# Reading a minibinder's interface with ribosomal protein bS6

A tryptophan lies on the β-sheet of bS6, a protein of the bacterial small ribosomal subunit, amid aromatic, aliphatic and charged side chains. This surface is the target for a ranked series of variants of an 83-residue minibinder.

Target sequence: MSLYEHVFIARQDLSNAQAEGLIEHFSTVLADNGGKVVDREYWGVKTMAYKINKNRKGHYAFLKSDAPSAAVQEMERLMRLHDDVMRVLTIKVDKHAEGPSIQMQKRDERERGDRGDRSDRGDRGDRGGFRR

Starting binder: GPGEVLDISSDNATIEKVNVFRSPTSPKIVFEFAFRFEGKRYGMLATARKDAEVVTKVEVYEIETNRQVPNVRVAFPKADLLQ

Every structure and every change in binding described here is computed, not measured. Each trial mutates the parent sequence, meaning the best binder so far. Mutated residues always belong to the binder, and the partners they touch belong to the target.

## p.Thr47Met/p.Arg49Tyr

Strand residue Thr47 rests against target Ile91, while loop residue Arg49 forms a salt bridge with Asp94. What happens with methionine and tyrosine?

Prediction: The variant is far superior by the score and becomes the parent sequence. The binder shifts, and Met47 reaches target Phe62, Leu89 and Ile91, while Tyr49 only grazes the surface. Broader hydrophobic packing is the likely reason, though neither mutation is tested alone.

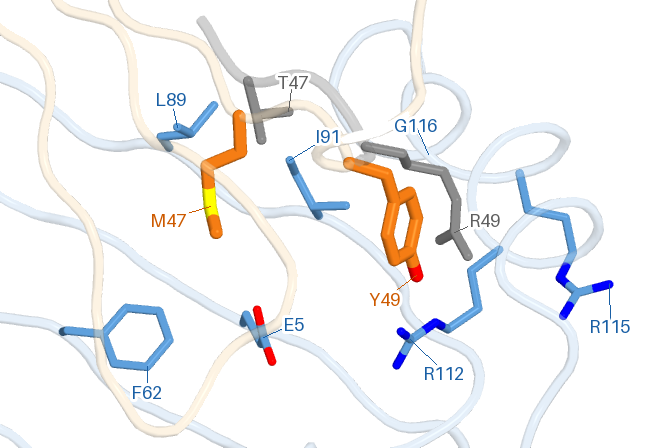
p.Thr47Met/p.Arg49Tyr, with old side chains gray, new ones orange, and target residues including Phe62, Leu89 and Ile91 blue. Each close-up shows one of several predicted models, with close polar atoms joined by dashes; the discussion ignores those that don't recur across predictions.

## p.Ser23Pro/p.Pro24Lys/p.Tyr49Arg

In the binder's loops, Ser23 hydrogen-bonds to target Glu41 and touches Phe62, Pro24 brushes Glu41, and Tyr49 skims Val93 and Asp94. How does moving the proline, adding lysine and restoring arginine play out?

Prediction: This design is predicted to bind more tightly, and all three mutations carry forward. Pro23 sits against target Trp43 and Phe62, the backbones of binder Lys24 and Thr25 bond to Glu41, and Arg49 meets Ala97. The reshaped loop may fit the sheet better.

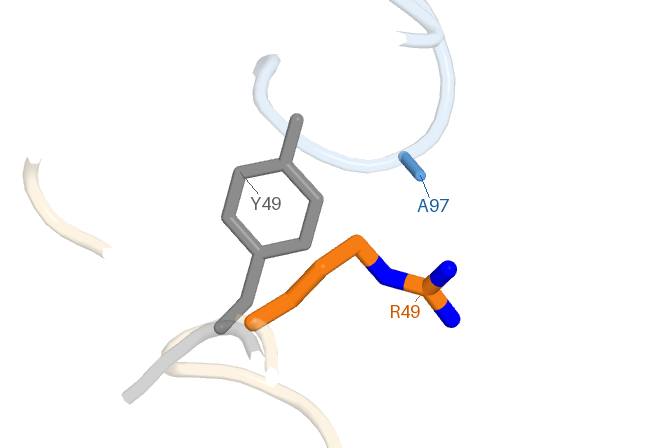
p.Tyr49Arg beside target Ala97.

## p.Glu32Pro/p.Leu82Val

Strand residue Glu32 lies against target Met48 and hydrogen-bonds to Tyr60 and the Ala49 backbone. Helical Leu82 hardly reaches Arg121. What do proline and valine do here?

Prediction: Modelled binding is far weaker. Pro32 still touches target Tyr60 but makes neither hydrogen bond, and Val82 has no lasting contact. The lost bonds, and proline's poor fit in a strand, probably explain the drop.

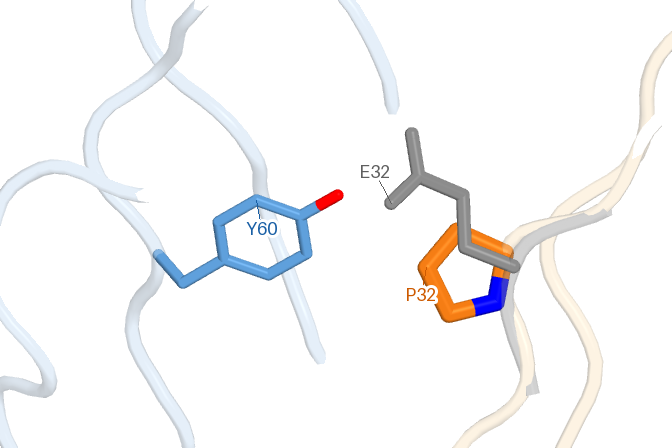
p.Glu32Pro beside target Tyr60.

## p.Thr25Ala/p.Val30Trp/p.Ala46Met

Loop residue Thr25 hydrogen-bonds to target Glu41. On the strands, Val30 contacts Val7 and Trp43, and Ala46 grazes Leu89. What follows from shrinking the first and enlarging the others?

Prediction: The result is inferior by the score. Ala25 keeps its backbone bonds but loses the side-chain bond. Trp30 leaves target Trp43 and spreads onto Glu5 and Phe62, which binder Met47 gives up, suggesting competition for space.

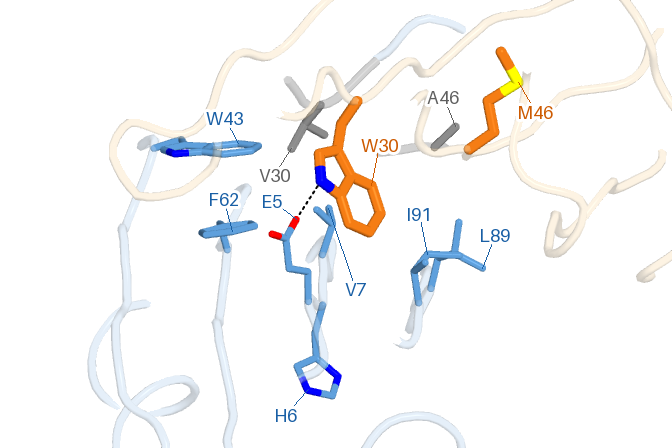
p.Val30Trp/p.Ala46Met with target Glu5, Val7, Trp43, Phe62 and Leu89.

## p.Phe21Leu/p.Thr25Asn

Strand residue Phe21 leans on target Trp43 and Tyr60, and Thr25 engages Asp39, Glu41 and Lys64. How do leucine and asparagine compare?

Prediction: Computed binding is about the same, so the parent sequence stays. Leu21 keeps both aromatic partners and adds Lys46, while Asn25 moves the side-chain hydrogen bond from Glu41 to Asp39. Both appear to be adequate substitutes.

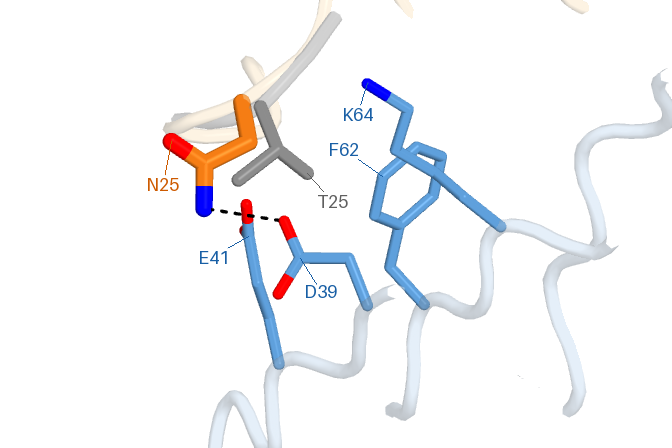
p.Thr25Asn among target Asp39, Glu41, Phe62 and Lys64.

## p.Val58Ala/p.Glu59Val

Val58 has no stable target contact, and its strand neighbour Glu59 forms a salt bridge with target Arg80. What comes of trimming one and making the other nonpolar?

Prediction: Tighter binding is predicted, and the pair joins the parent sequence. Val59 trades the salt bridge for contact with target Leu89, which Ala58 lightly touches. An uncharged side chain may suit the edge of this hydrophobic patch, although either mutation could contribute.

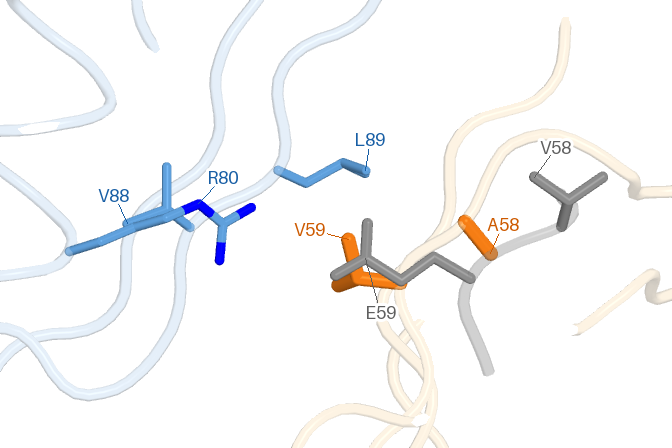
p.Val58Ala/p.Glu59Val near target Arg80, Val88 and Leu89.

## p.Pro23Phe/p.Ser26Arg/p.Met47Val

Pro23 touches target Trp43 and Phe62, loop residue Ser26 hydrogen-bonds to Glu5, and Met47 now spans Glu5, His6, Val7, Phe62, Leu89 and Ile91. What if the loop gains bulk and the strand loses some?

Prediction: The variant is predicted to bind more weakly. Val47 retains only Leu89 and Ile91. Phe23 keeps its aromatic partners, and Arg26 pairs with Asp39 but approaches the like-charged Lys64. Reduced packing and repulsion are both plausible causes.

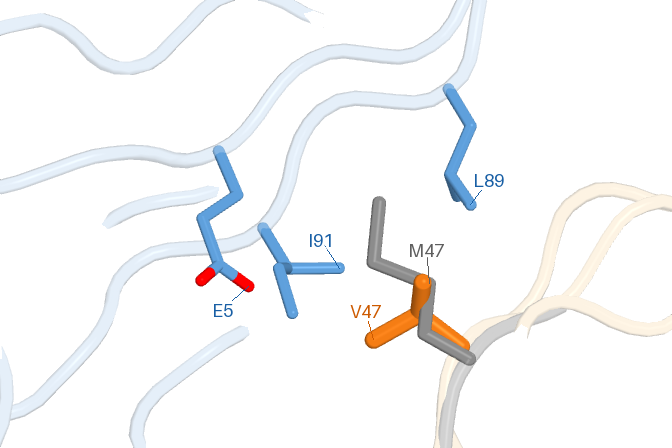
p.Met47Val with target Glu5, Leu89 and Ile91.

## p.Ala34Tyr/p.Tyr61Met

On the binder's strands, Ala34 touches target Tyr50, while Tyr61 hydrogen-bonds to Arg80 and lies against Arg87. What is the effect of adding one tyrosine and replacing another?

Prediction: By the score, this design is inferior. Tyr34 adds contact with target Ala49, and Met61 stays on Arg87 without bonding to Arg80. The missing hydroxyl may outweigh the added packing.

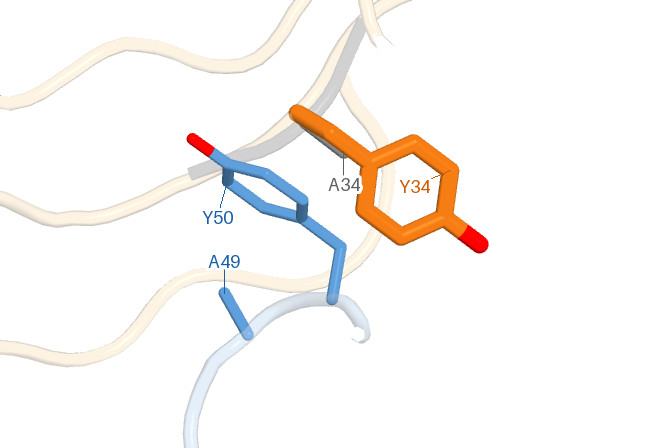
p.Ala34Tyr beside target Ala49 and Tyr50.

## p.Asp51Glu/p.Ala58Arg/p.Tyr61Pro

Loop residue Asp51 has no regular partner, Ala58 skims target Leu89, and Tyr61 engages Arg80 and Arg87. How do glutamate, arginine and proline fare?

Prediction: Binding is expected to be far weaker. None of the new residues holds a target contact, and binder Lys28 loses its salt bridge to target Glu5. Proline removes the tyrosine's interactions and may also distort the strand.

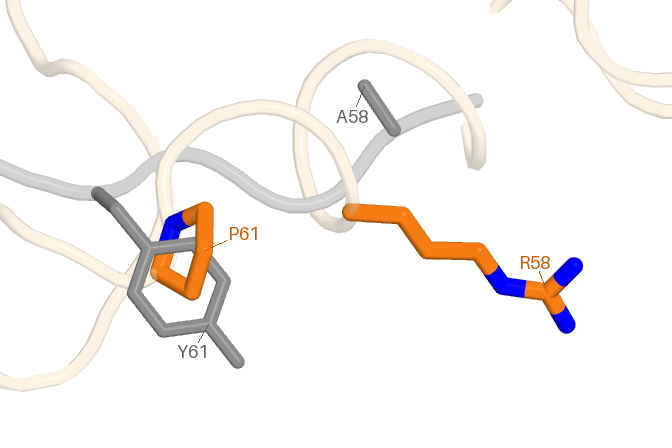
p.Ala58Arg/p.Tyr61Pro, with no target residue near enough to draw.

## p.Met44Ala/p.Arg49Tyr

Strand residue Met44 only brushes target Tyr50, and Arg49 now just grazes Ala97. What do alanine and tyrosine bring?

Prediction: The variant is roughly level by the score and is not kept. Ala44 remains at the fringe of Tyr50, and Tyr49 skims Val93, Glu98 and Asp114. Such glancing contacts probably contribute little.

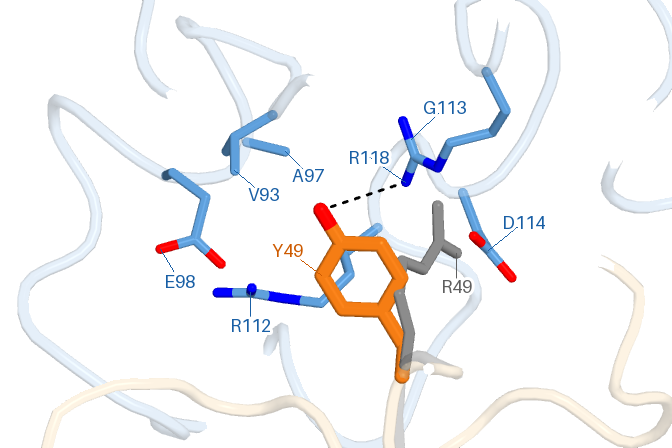
p.Arg49Tyr near target Val93, Ala97, Glu98 and Asp114.

## p.Lys17Asp/p.Lys24Glu/p.Thr25Asn

Strand residue Lys17 rests on target Ala49, while Lys24 and Thr25 both bond to Glu41. What happens when two charge reversals accompany asparagine?

Prediction: Modelled binding hardly changes, and the parent sequence stands. Asp17 has only faint contact with Ala49, Glu24 keeps the backbone bond, and Asn25 bonds to Asp39 and Glu41. Position 24 presumably tolerates either charge because it interacts through its backbone.

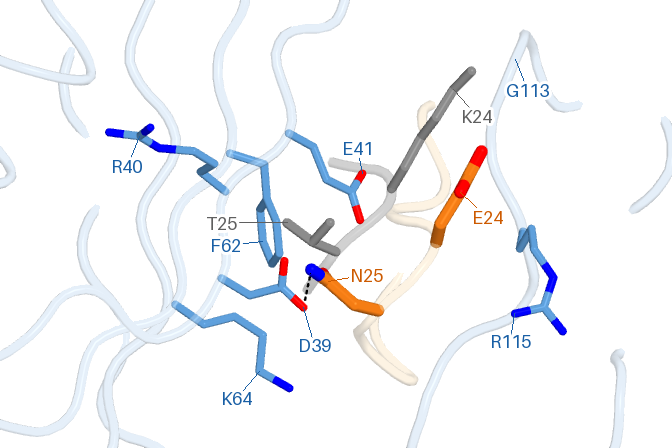
p.Lys24Glu/p.Thr25Asn with target Asp39, Arg40, Glu41 and Lys64.

## p.Thr25Asn/p.Val59Asn

Thr25 sits against target Asp39 and Glu41, and Val59 against Leu89. How does asparagine serve at both positions?

Prediction: The score is essentially unchanged, and neither mutation carries forward. Asn25 bonds to Asp39, while Asn59 touches Leu89 and bonds to the Val88 backbone. Position 59 apparently need not be hydrophobic.

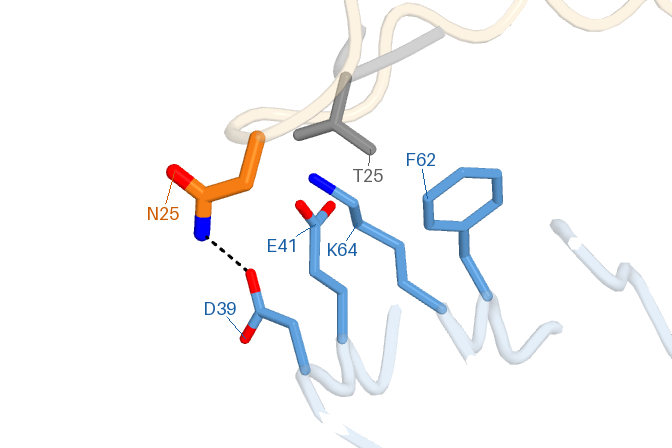
p.Thr25Asn near target Asp39, Glu41, Phe62 and Lys64.

## p.Val30Met/p.Ala46Val/p.Lys78Glu

Val30 meets target Val7 and Trp43, Ala46 brushes Leu89, and helical Lys78 has no consistent partner. What results from two larger side chains and a charge reversal?

Prediction: Weaker binding is predicted. Met30 adds target Tyr60, while Val46 and Glu78 gain nothing. Binder Leu45 loses target Val7 and binder Met47 loses Glu5, so the extra bulk may disturb neighbouring packing.

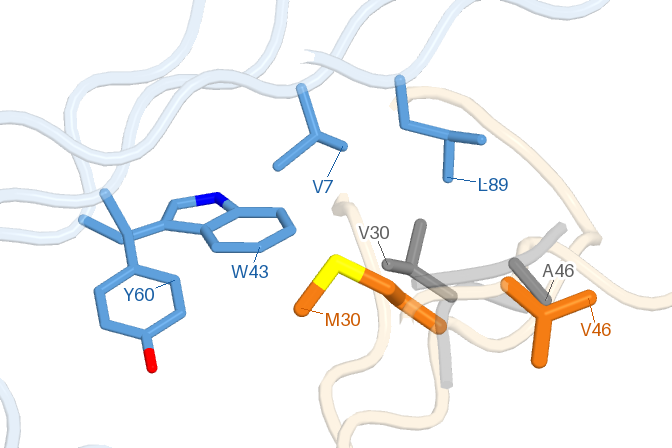
p.Val30Met/p.Ala46Val among target Val7, Trp43, Tyr60 and Leu89.

## p.Ile29Leu/p.Met47Leu

Strand residue Ile29 makes no lasting contact, whereas Met47 stretches across the target sheet from Phe62 to Ile91. What if both become leucine?

Prediction: The two designs are comparable by the score, so the parent sequence remains. Leu29 has no partner either, and Leu47 keeps target Glu5, Leu89 and Ile91. Leucine seems to cover enough of the patch despite its narrower reach.

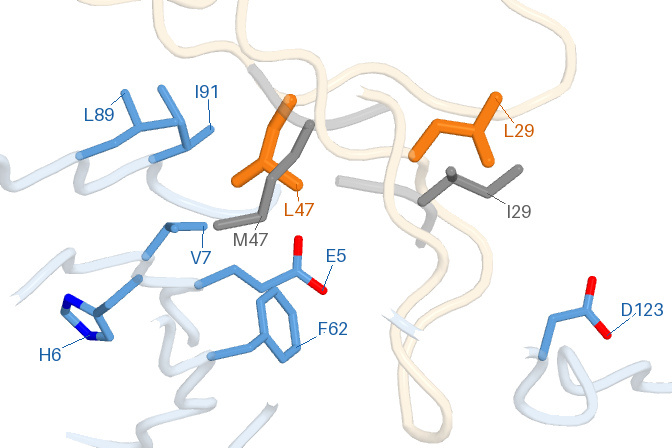
p.Ile29Leu/p.Met47Leu with target Glu5, Phe62, Leu89 and Ile91.

## p.Arg49Lys/p.Lys50Glu

Arg49 grazes target Ala97, and its loop neighbour Lys50 has no settled contact. How does a less positive loop behave?

Prediction: Expected binding stays about level, and the pair is not adopted. Lys49 skims target Asp94 and Glu50 finds no partner, consistent with a peripheral loop.

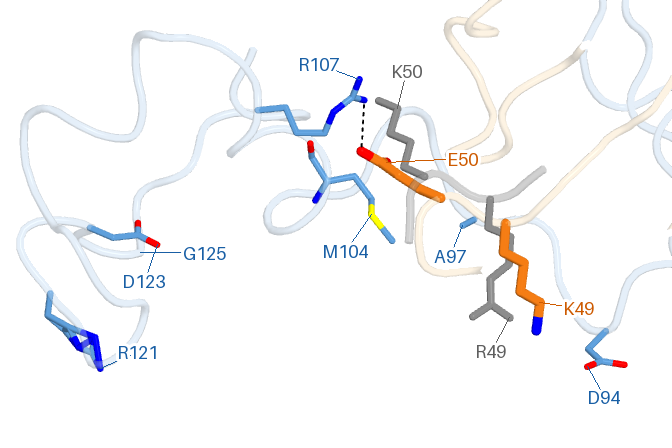
p.Arg49Lys/p.Lys50Glu near target Asp94, Ala97, Met104 and Arg107.

## p.Pro23Phe/p.Asp51Leu/p.Asn66Gln

Pro23 lies on target Trp43 and Phe62, Asp51 lacks a steady partner, and strand residue Asn66 hydrogen-bonds to Arg87. What do phenylalanine, leucine and glutamine change?

Prediction: This variant is far inferior by the score. Phe23 keeps both partners and Leu51 has none, but Gln66 loses the Arg87 bond, and binder Thr25 loses its backbone bond to target Lys64. A displaced loop and the missing bonds may share responsibility.

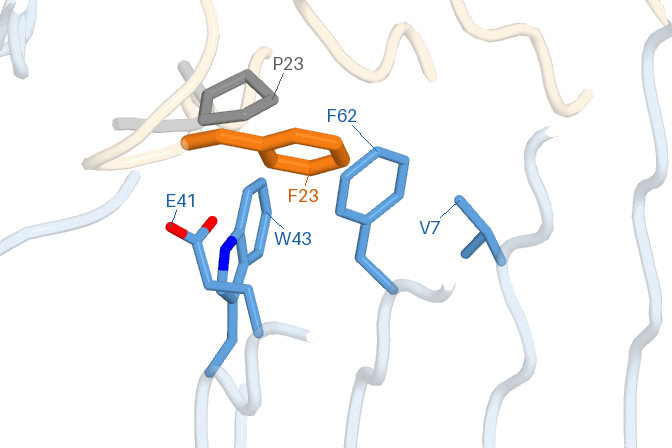
p.Pro23Phe with target Val7, Glu41, Trp43 and Phe62.

## p.Phe21Tyr/p.Ala34Pro/p.Lys50Glu

Phe21 contacts target Trp43 and Tyr60, Ala34 touches Tyr50, and Lys50 is unengaged. How are tyrosine, proline and glutamate received?

Prediction: Computed binding is much the same, leaving the parent sequence in place. Tyr21 hydrogen-bonds to Tyr60, Pro34 touches Ala49 and Tyr50, and Glu50 meets Met104 near the like-charged Asp108. The contacts do not clearly explain the lack of a gain.

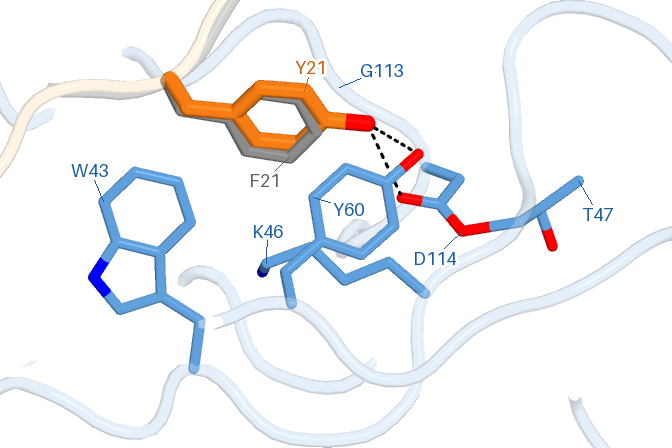
p.Phe21Tyr beside target Trp43, Lys46, Thr47 and Tyr60.

## The resulting design

The best design carries p.Ser23Pro/p.Pro24Lys/p.Thr47Met/p.Val58Ala/p.Glu59Val. It is predicted to bind far more tightly than the start, with a confidently modelled interface.

Final sequence: GPGEVLDISSDNATIEKVNVFRPKTSPKIVFEFAFRFEGKRYGMLAMARKDAEVVTKAVVYEIETNRQVPNVRVAFPKADLLQ

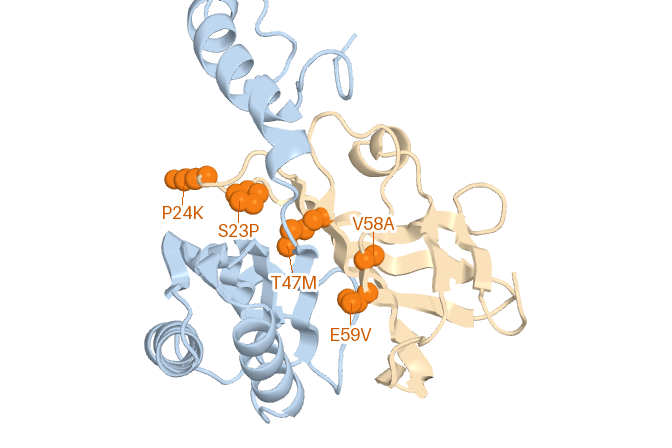
The final complex, with the target pale blue, the binder pale orange, and side chains that differ from the start as orange spheres.

## What bS6 wants from a binder

The predictions favor hydrophobic cover of the target sheet. That means methionine or leucine at binder position 47 over target Leu89 and Ile91, and phenylalanine, tyrosine or leucine at 21 against Trp43 and Tyr60. Compact residues complete the fit: proline at 23, valine at 30, and an uncharged valine or asparagine at 59.

They also favor keeping the surrounding hydrogen bonds. Binder Glu32 holds target Ala49 and Tyr60, binder Tyr61 and Asn66 hold target Arg80 and Arg87, and the loop backbone at 24 and 25 meets target Glu41. Binder positions 49 and 50 appear permissive.

The changes to avoid, inferred from combined mutations, are extra bulk at binder positions 23, 30 and 46, a short side chain at 47, and proline in place of the hydrogen-bonding strand residues at 32 and 61.